# Mutating a minibinder against a MerR family regulator

The target is a MerR family transcriptional regulator from Anaerostipes.

Target sequence: MKTVREVSRLTDVSVRTFDYYDEIGLLCPDRVTEAGYGLYVTRALERLQNILLFRELEFSLKDIREILDRSDFDRQKALDQQI

Starting binder sequence: SYLGRPVAPSQAKEIIDLLFEAADIFRAEGEPIAEKLTRTDAEYVRDGTFASEEARLRLTGELGVQNGKFILENFAKSPALRTVAEKLLDVALN

Predicted structure:
């Protein structure tokens, strides 16, 4: 598990962006500590990796959420369809 | 200003004004969640209770950087928001 500050440092994404992603339901922490800090597990970090990838490809956050929330989502399948 | 260094009082005033400007632009562009996050920061450093003026100046600088980065990371396609974010970062980091 990683805190929001650790994930922010590793990805160079602002802590405020993680607060925003949580509020809009795009990426939520798996747990919140007693001090109020979010904790992220491997699956959440994989979702973040996909969010950052699709942002680089200039997808809107609305489209990214729709893509990642599909029950049949497969990162490699989605990327292969970009040919 | 950056990494816990206090900004000058004049820089703090400028950052607070820019945070409210950003919040107003978020509202006008239909972004109420981003508006709330940004406006809450601005109101806290304007009106909040701090252990010292130095503590307020340190947090104001930090929130300038955090909100400026947030805007560039998520809203850079808006010319108005991009302009405010660039000003926020310029003031908070220099």
């Amino acid at each position: 598990m990683k805190t929001v500050r650790e994930v922010s440092r590793l990805t160079d994404v602002s802590v405020r962006t993680f607060d925003y992603y949580d509020e809009i339901g795009l990426l939520c922490p798996d747990r919140v500590t007693e001090a109020g800090y979010g904790l992220y597990v491997t699956r959440a970090l994989e979702r973040l990796q996909n969010i950052l990838l699709f942002r680089e490809l200039e997808f809107s956050l609305k489209d990214i959420r729709e893509i990642l929330d599909r029950s049949d989502f497969d990162r490699q399948k989605a990327l292969d369809q970009q040919i | 200003s950056y990494l816990g260094r206090p900004v000058a009082p004049s820089q703090a005033k400028e950052i607070i004004d820019l945070l409210f400007e950003a919040a107003d632009i978020f509202r006008a562009e239909g972004e109420p969640i981003a508006e709330k996050l940004t406006r809450t920061d601005a109101e806290y450093v304007r009106d909040g209770t701090f252990a010292s003026e130095e503590a307020r100046l340190r947090l104001t600088g930090e929130l300038g950087v955090q909100n400026g980065k947030f805007i560039l990371e998520n809203f850079a396609k808006s010319p108005a928001l991009r302009t405010v974010a660039e000003k926020l970062l310029d003031v908070a980091l220099n």

All structures here are computed models, and the binding outcomes are predictions drawn from them, not measurements.

## Trial 1: p.Glu31Tyr/p.Gln66Thr/p.Asn67Glu

Q: Is predicted binding lower or higher after p.Glu31Tyr/p.Gln66Thr/p.Asn67Glu than for the template (the best binder so far, initially the starting one)?

A: Lower, so the template stays. On binder helix 3, Glu67 gains a salt bridge to target Arg16. However, Thr66 packs against that arginine and loses Gln66's hydrogen bond to the target's Val15 backbone, perhaps because threonine is too short. Binder Glu73 also loses its backbone bond to target Arg55. Loop residue 31 only grazes target Tyr20 either way.

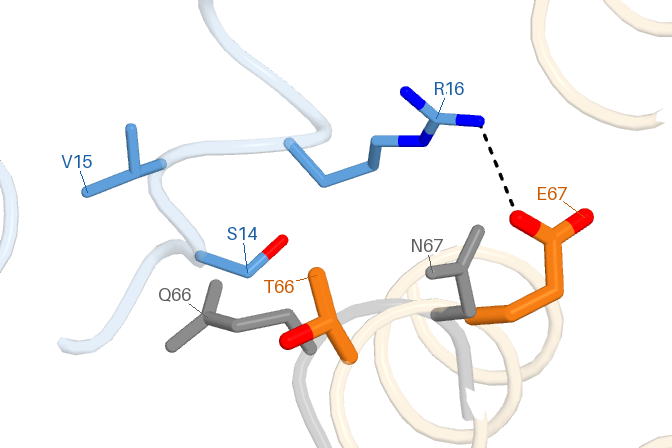
Mutations p.Gln66Thr/p.Asn67Glu beside target Ser14, Val15 and Arg16, with old side chains gray, new ones orange and target residues blue. Only one of the repeated predictions is pictured each time, with dashes for its possible hydrogen bonds; the description keeps to bonds found in a majority of the models.

## Trial 2: p.Ala34Leu/p.Asn67Ser/p.Phe70Leu

Q: Would you expect p.Ala34Leu/p.Asn67Ser/p.Phe70Leu to loosen the binder's hold?

A: Yes, the predicted hold loosens greatly, and no reliable complex emerges. In the template, binder Phe70 rests against target Arg16, Thr17 and Tyr20, while Ala34 (helix 2) and Asn67 make only glancing contact. Leu34 might crowd target Tyr20, but the three effects cannot be separated.

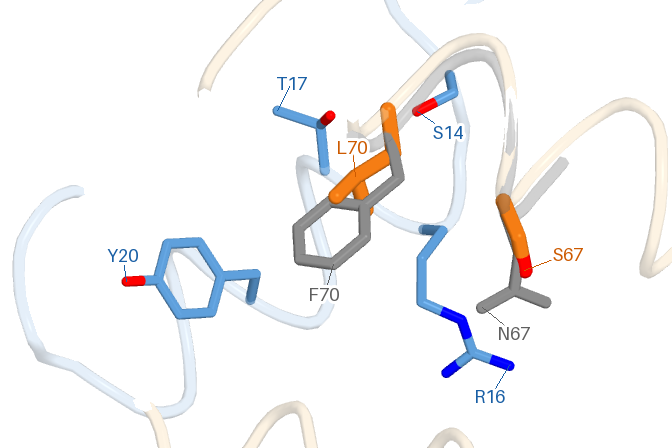
Mutations p.Phe70Leu/p.Asn67Ser, overlaid on the template's pose, with target Arg16, Thr17 and Tyr20.

## Trial 3: p.Gln66Glu

Q: True or false: relative to the template, p.Gln66Glu is predicted to favor binding.

A: True, and this variant becomes the template. Binder Glu66 keeps the hydrogen bond to the target's Val15 backbone, and binder Glu31 gains one to target Tyr20. Glutamate has glutamine's reach, and its charged carboxylate may be a better acceptor for backbone NH groups.

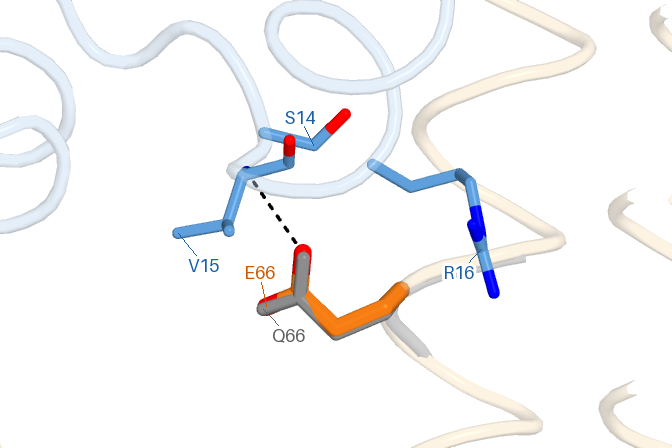
Mutation p.Gln66Glu beside target Ser14, Val15 and Arg16.

## Trial 4: p.Glu31Val/p.Glu66Leu/p.Asn74His

Q: Is the p.Glu31Val/p.Glu66Leu/p.Asn74His variant predicted to be the better binder?

A: No, predicted far worse, with its placement uncertain. All three original side chains sit at hydrogen-bonding positions: Glu31 bonds to target Tyr20, Glu66 to the target's Val15 backbone, and Asn74 to target Thr17, Tyr21 and Arg55. Valine and leucine side chains cannot form such bonds, and histidine may fit poorly.

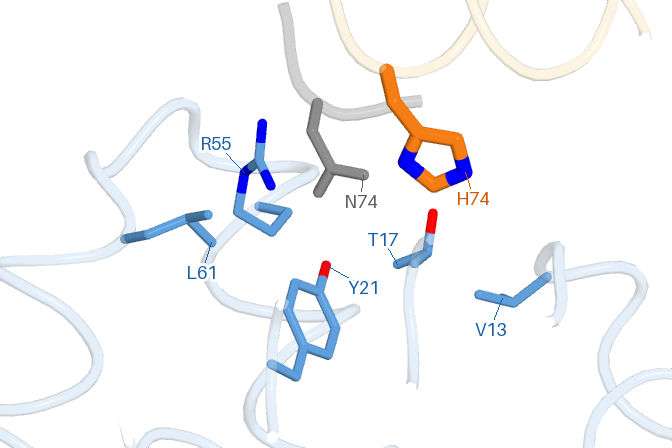
Mutation p.Asn74His, overlaid on the template's pose, with target Thr17, Tyr21 and Arg55.

## Trial 5: p.Ile33Val/p.Asn67Tyr/p.Glu73Leu

Q: How does p.Ile33Val/p.Asn67Tyr/p.Glu73Leu change predicted binding?

A: It boosts it, and all three mutations enter the template. On helix 3, Leu73 gives up glutamate's hydrogen bonds to target Ser14 and Thr17 but nestles against target Val13 and Leu52, suggesting a site suited to hydrophobic side chains. Tyr67 packs against target Arg16, which Asn67 only brushed. Val33, on helix 2, keeps isoleucine's contacts with target Tyr20, Glu23 and Ile24. Binder Glu66 also engages target Ser14 and Val15 more fully. No single mutation can take the credit.

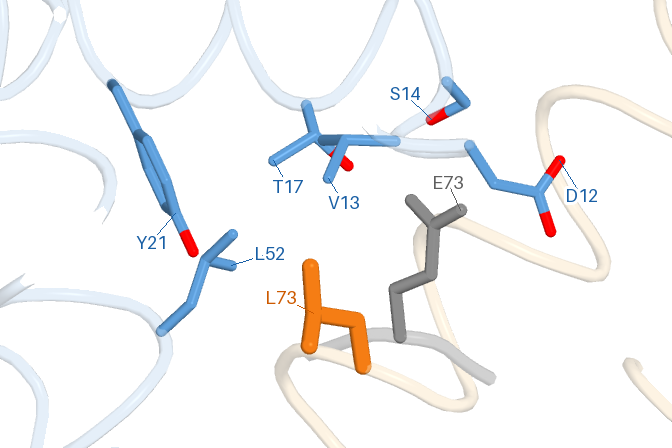
Mutation p.Glu73Leu among target Val13, Ser14, Thr17 and Leu52.

## Trial 6: p.Tyr2Phe/p.Arg58Ala/p.Phe70Leu

Q: Would p.Tyr2Phe/p.Arg58Ala/p.Phe70Leu make a stronger or weaker candidate?

A: Much weaker, the prediction suggests, and no dependable pose is found. Of these binder residues, only Phe70 steadily touches the target, at Thr17 and Tyr20. Losing its ring could matter, but so could indirect effects of the other mutations on the binder's fold.

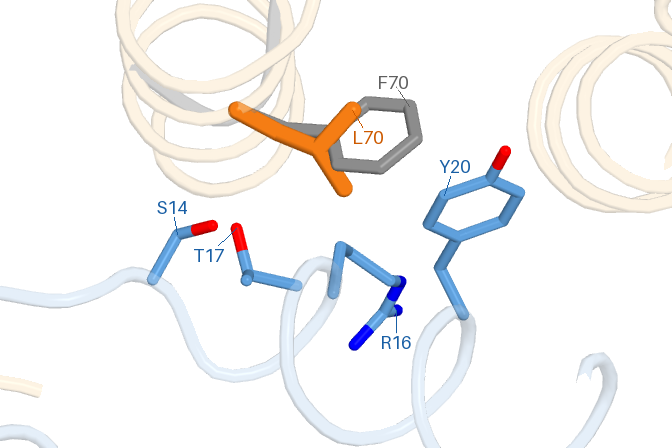
Mutation p.Phe70Leu, overlaid on the template's pose, with target Thr17 and Tyr20.

## Trial 7: p.Arg58Ala/p.Lys69Arg/p.Ala76Gly

Q: Is predicted binding lower or higher after p.Arg58Ala/p.Lys69Arg/p.Ala76Gly?

A: Neither; it is essentially the same, and the template stays. On helix 3, Arg69 preserves lysine's salt bridge to target Asp12 and its contact with Ser14, adding a bond to the Asp12 backbone. Either positive side chain seems acceptable. Binder positions 58 and 76 remain without lasting target contact.

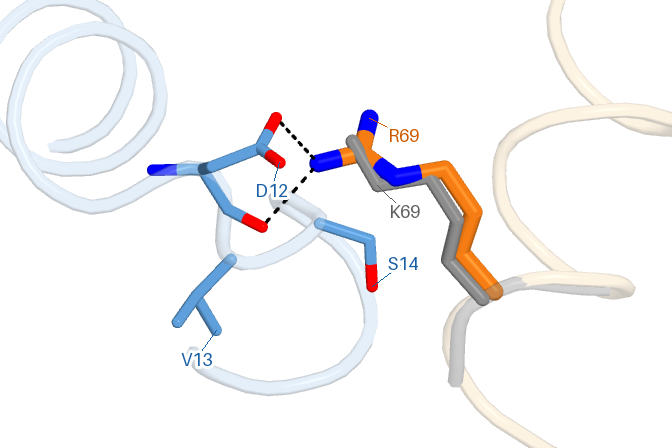
Mutation p.Lys69Arg beside target Asp12, Val13 and Ser14.

## Trial 8: p.Leu63Asn/p.Leu73Ile/p.Phe75Trp

Q: Would you expect p.Leu63Asn/p.Leu73Ile/p.Phe75Trp to loosen the hold?

A: Yes, the modeled hold loosens sharply. Ile73 loses leucine's packing against target Val13 and Leu52, and binder Glu66 loses bonds to target Ser14 and Arg16. Isoleucine branches closer to the backbone, so shape may matter as well as hydrophobicity. Loop residue 75 still meets target Tyr20, and position 63 still skims target Arg16.

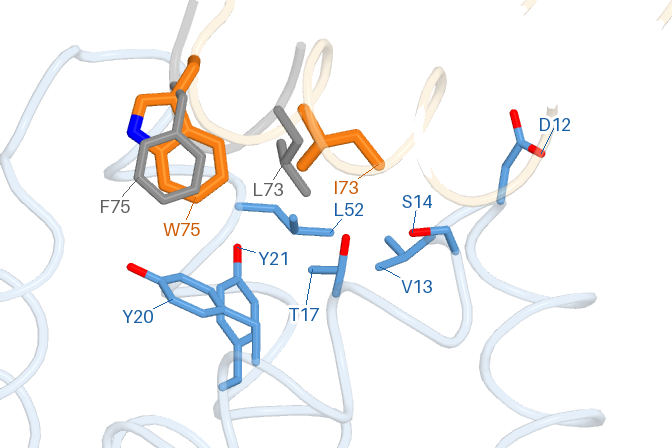
Mutations p.Leu73Ile/p.Phe75Trp with target Val13, Tyr20 and Leu52.

## Trial 9: p.Val33Ile/p.Glu66Asp/p.Leu73Asn

Q: True or false: p.Val33Ile/p.Glu66Asp/p.Leu73Asn is predicted to favor binding.

A: False; it is predicted to disfavor binding strongly, leaving no trustworthy pose. Ile33 fitted earlier designs, so suspicion falls on the others. Asp66 may be too short to reach the target backbone at Val15 and Arg16, and polar Asn73 seems ill matched to target Val13 and Leu52.

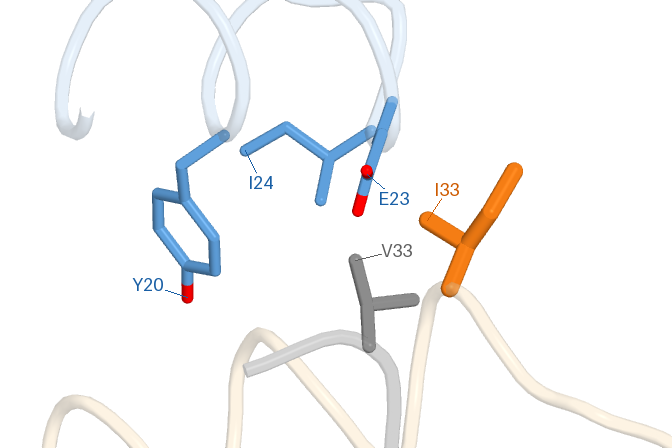
Mutation p.Val33Ile beside target Tyr20, Glu23 and Ile24.

## Trial 10: p.Asp41Asn/p.Glu62Arg/p.Tyr67Arg

Q: Is the p.Asp41Asn/p.Glu62Arg/p.Tyr67Arg variant predicted to be the better binder?

A: No, predicted far worse, without a settled complex. In the template, Asp41 (helix 2) forms a salt bridge with target Arg16, Glu62 (helix 3) forms one with target Arg5, and Tyr67 lies against Arg16. Removing both acids while adding two arginines plausibly turns attraction into repulsion.

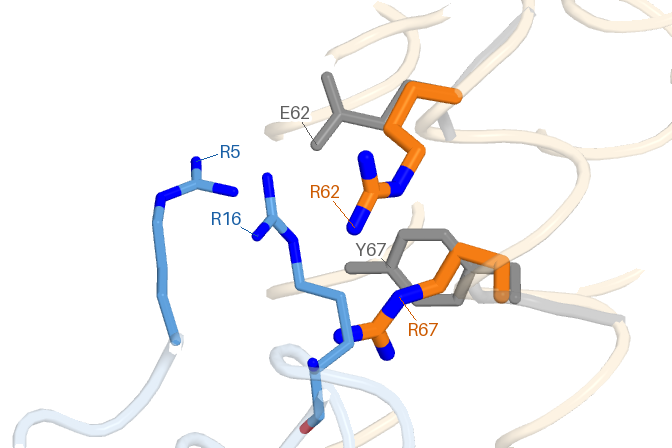
Mutations p.Tyr67Arg/p.Glu62Arg, overlaid on the template's pose, with target Arg5 and Arg16.

## Trial 11: p.Lys36Arg/p.Tyr44Arg/p.Phe70Leu

Q: Briefly, how does p.Lys36Arg/p.Tyr44Arg/p.Phe70Leu change predicted binding?

A: It boosts it, making this variant the template. On helix 2, Arg36 forms a salt bridge with target Glu23, where lysine had no steady partner. Arg44 lands near target Arg16, a like-charge pairing that is evidently tolerated. Leu70 keeps the contact with target Thr17 and trades Tyr20 for Arg16. Leu70 also appears in the much poorer variants of trials 2 and 6, so its companions seem to matter.

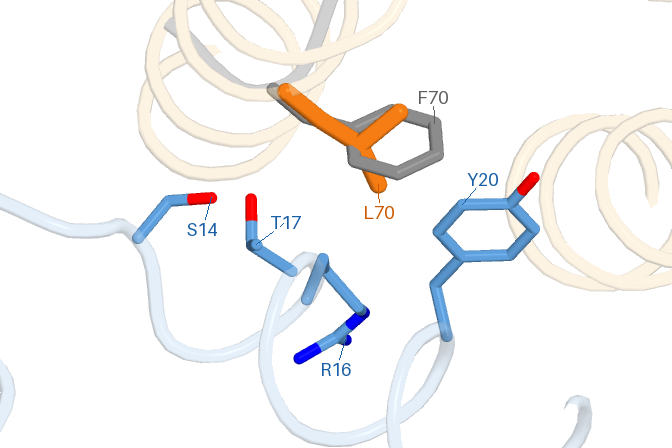
Mutation p.Phe70Leu beside target Arg16, Thr17 and Tyr20.

## Trial 12: p.Leu37Val/p.Asp41Ser/p.Leu70Asp

Q: Would p.Leu37Val/p.Asp41Ser/p.Leu70Asp make a stronger or weaker candidate?

A: Far weaker by prediction, with no convincing docked arrangement. Val37 shortens a helix 2 side chain that touches target Tyr20, and Ser41 cannot keep the salt bridge to target Arg16. Asp70 puts a charge where leucine packs against target Arg16 and Thr17, and burying it may be costly.

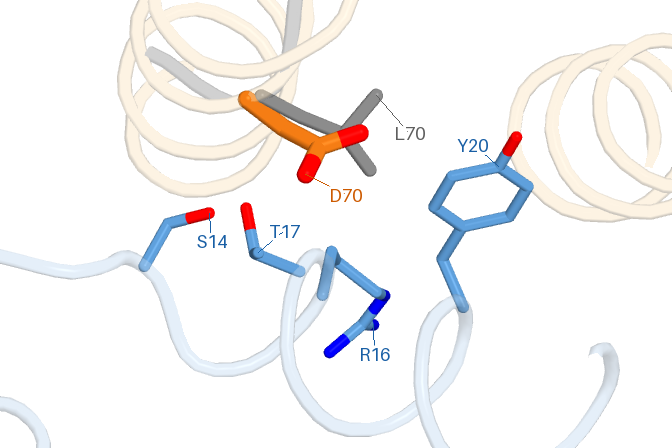
Mutation p.Leu70Asp, overlaid on the template's pose, with target Arg16 and Thr17.

## Trial 13: p.Glu66Ile

Q: Is predicted binding lower or higher after p.Glu66Ile?

A: Much lower, and the binder can no longer be placed reliably. Binder Glu66 lies along target Ser14, Val15 and Arg16, hydrogen bonding to the backbone of the last two. Isoleucine's side chain has no acceptor, which probably explains why this one mutation costs so much.

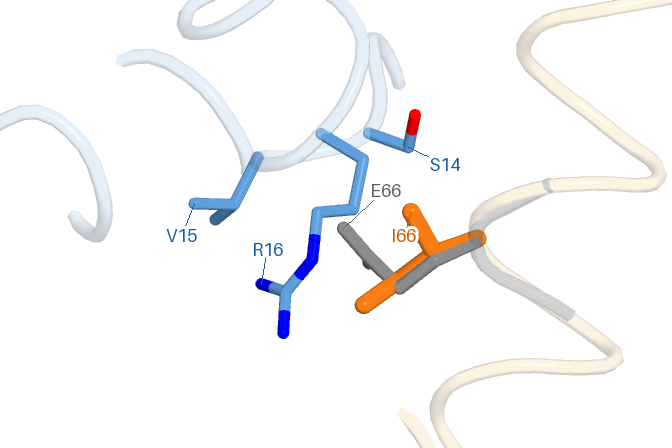
Mutation p.Glu66Ile, overlaid on the template's pose, with target Ser14, Val15 and Arg16.

## Trial 14: p.Val33Thr/p.Gly61Arg/p.Lys69Met

Q: Would you expect p.Val33Thr/p.Gly61Arg/p.Lys69Met to loosen the hold?

A: Yes, the predicted hold is far looser. Met69 still touches target Ser14 but, being uncharged, forfeits the salt bridge to target Asp12. Thr33 keeps valine's contacts, though its hydroxyl may be unwelcome beside target Tyr20 and Ile24. Binder position 61 has no steady target contact before or after.

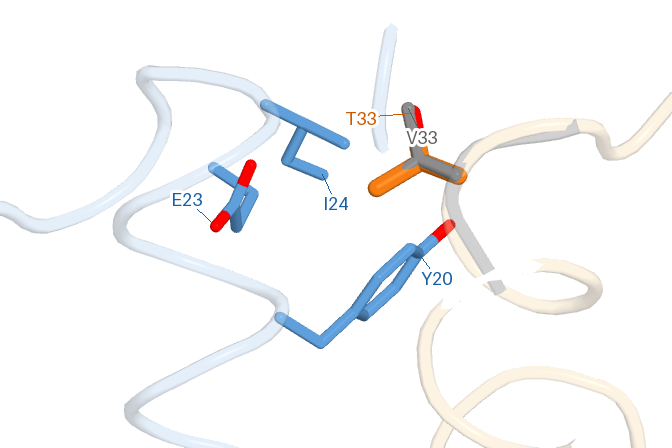
Mutation p.Val33Thr beside target Tyr20, Glu23 and Ile24.

## Trial 15: p.Glu31Pro

Q: True or false: p.Glu31Pro is predicted to favor binding.

A: False; it is predicted to disfavor binding markedly. Pro31 packs against target Tyr20, which glutamate hardly reaches in the template, and binder Asn74 gains a backbone bond to target Arg55. The contacts do not explain the decline; proline may strain the loop leading into helix 2.

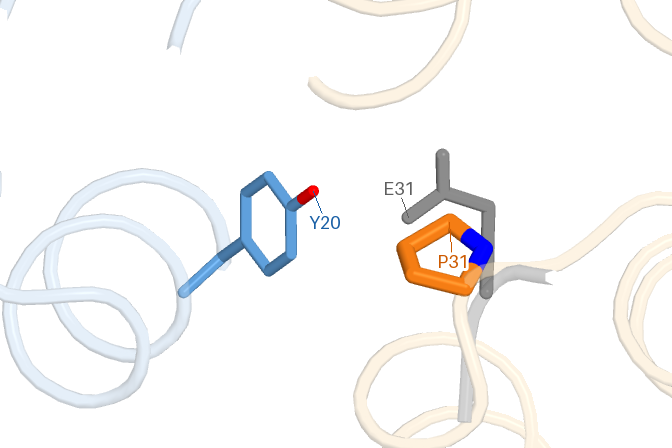
Mutation p.Glu31Pro beside target Tyr20.

## Trial 16: p.Glu31His/p.Asp41Thr/p.Glu66Met

Q: Is the p.Glu31His/p.Asp41Thr/p.Glu66Met variant predicted to be the better binder?

A: No, predicted far worse, with no credible pose. Thr41 lacks the charge that pairs with target Arg16, and Met66 lacks the oxygens that bond to the target's Val15 and Arg16 backbone. Both losses probably hurt, while the effect of His31 is unclear.

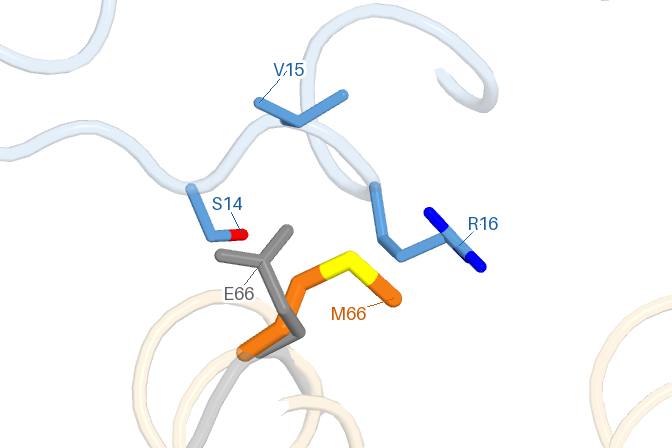
Mutation p.Glu66Met, overlaid on the template's pose, with target Ser14, Val15 and Arg16.

## Trial 17: p.Leu37Arg/p.Leu73Arg/p.Lys77Ser

Q: In short, how does p.Leu37Arg/p.Leu73Arg/p.Lys77Ser change predicted binding?

A: It erodes it severely, and the complex becomes uncertain. Charged arginines replace the leucines touching target Tyr20, Val13 and Leu52, and Arg73 could also repel target Arg55. In the binder's loop, Ser77 may fall short of lysine's bond to the target's Glu58 backbone.

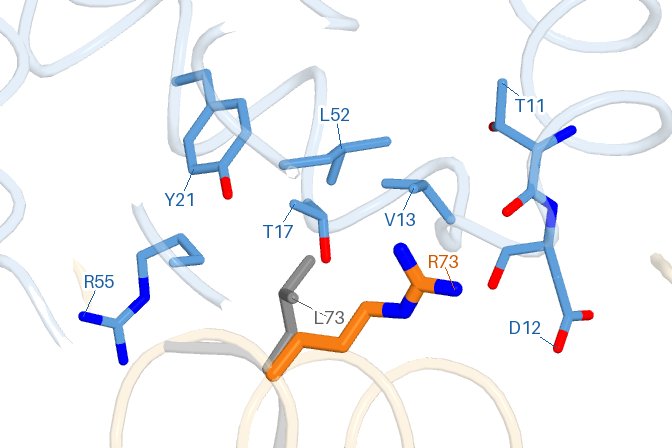
Mutation p.Leu73Arg, overlaid on the template's pose, with target Val13, Leu52 and Arg55.

## Trial 18: p.Ala34Leu/p.Tyr67Trp/p.Leu73Met

Q: Would p.Ala34Leu/p.Tyr67Trp/p.Leu73Met make a stronger or weaker candidate?

A: Much weaker, the model suggests. Met73 still touches target Val13 but loses Leu52 and the backbone bond to Arg55. Leu34 meets target Tyr20 as alanine did, yet binder Leu37 loses that contact, perhaps through crowding. Trp67 keeps tyrosine's contact with target Arg16.

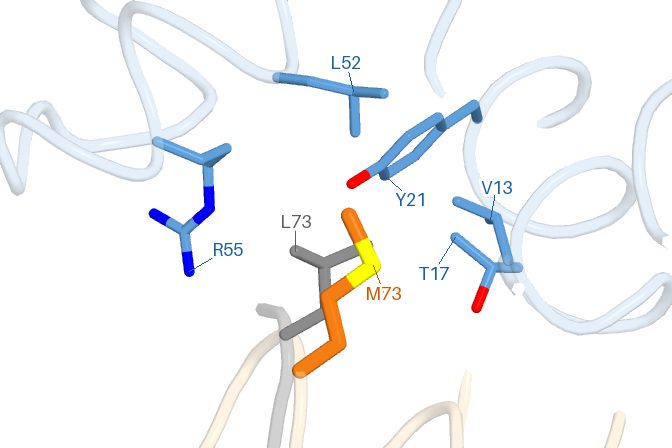
Mutation p.Leu73Met among target Val13, Leu52 and Arg55.

## The best design and what the target wants

The best design is the template from trial 11, carrying p.Ile33Val/p.Lys36Arg/p.Tyr44Arg/p.Gln66Glu/p.Asn67Tyr/p.Phe70Leu/p.Glu73Leu. It is predicted to bind far better than the starting binder, with a confidently modeled interface.

Final binder sequence: SYLGRPVAPSQAKEIIDLLFEAADIFRAEGEPVAERLTRTDAERVRDGTFASEEARLRLTGELGVEYGKLILLNFAKSPALRTVAEKLLDVALN

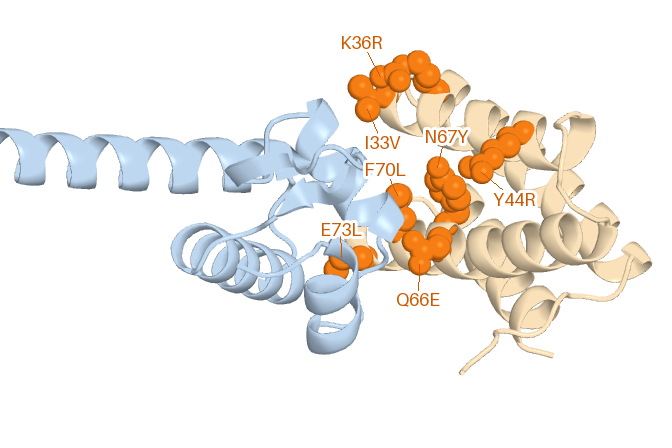
The final complex, with the target pale blue, the binder pale orange and side chains that differ from the start as orange spheres.

The predictions most clearly favor glutamate at binder position 66, bonding to the target backbone at Val15 and Arg16. They also favor leucine at 73 against target Val13 and Leu52, and nonpolar residues at 33, 34, 37 and 75 around target Tyr20. Binder Tyr67 and Leu70 pack against target Arg16, while Asn74 bonds to target Tyr21.

Around this core, the models favor complementary charges: acids at binder positions 41 and 62 for target Arg16 and Arg5, arginine at 36 for target Glu23, and lysine or arginine at 69 for target Asp12.

The predictions argue against isoleucine at 66 and proline at 31, each tested alone. Less certainly, since these mutations came in groups, they discourage shorter or other nonpolar side chains at 66, replacing Leu73, enlarging Ala34, adding charge at 37 or 70, and removing the salt bridges.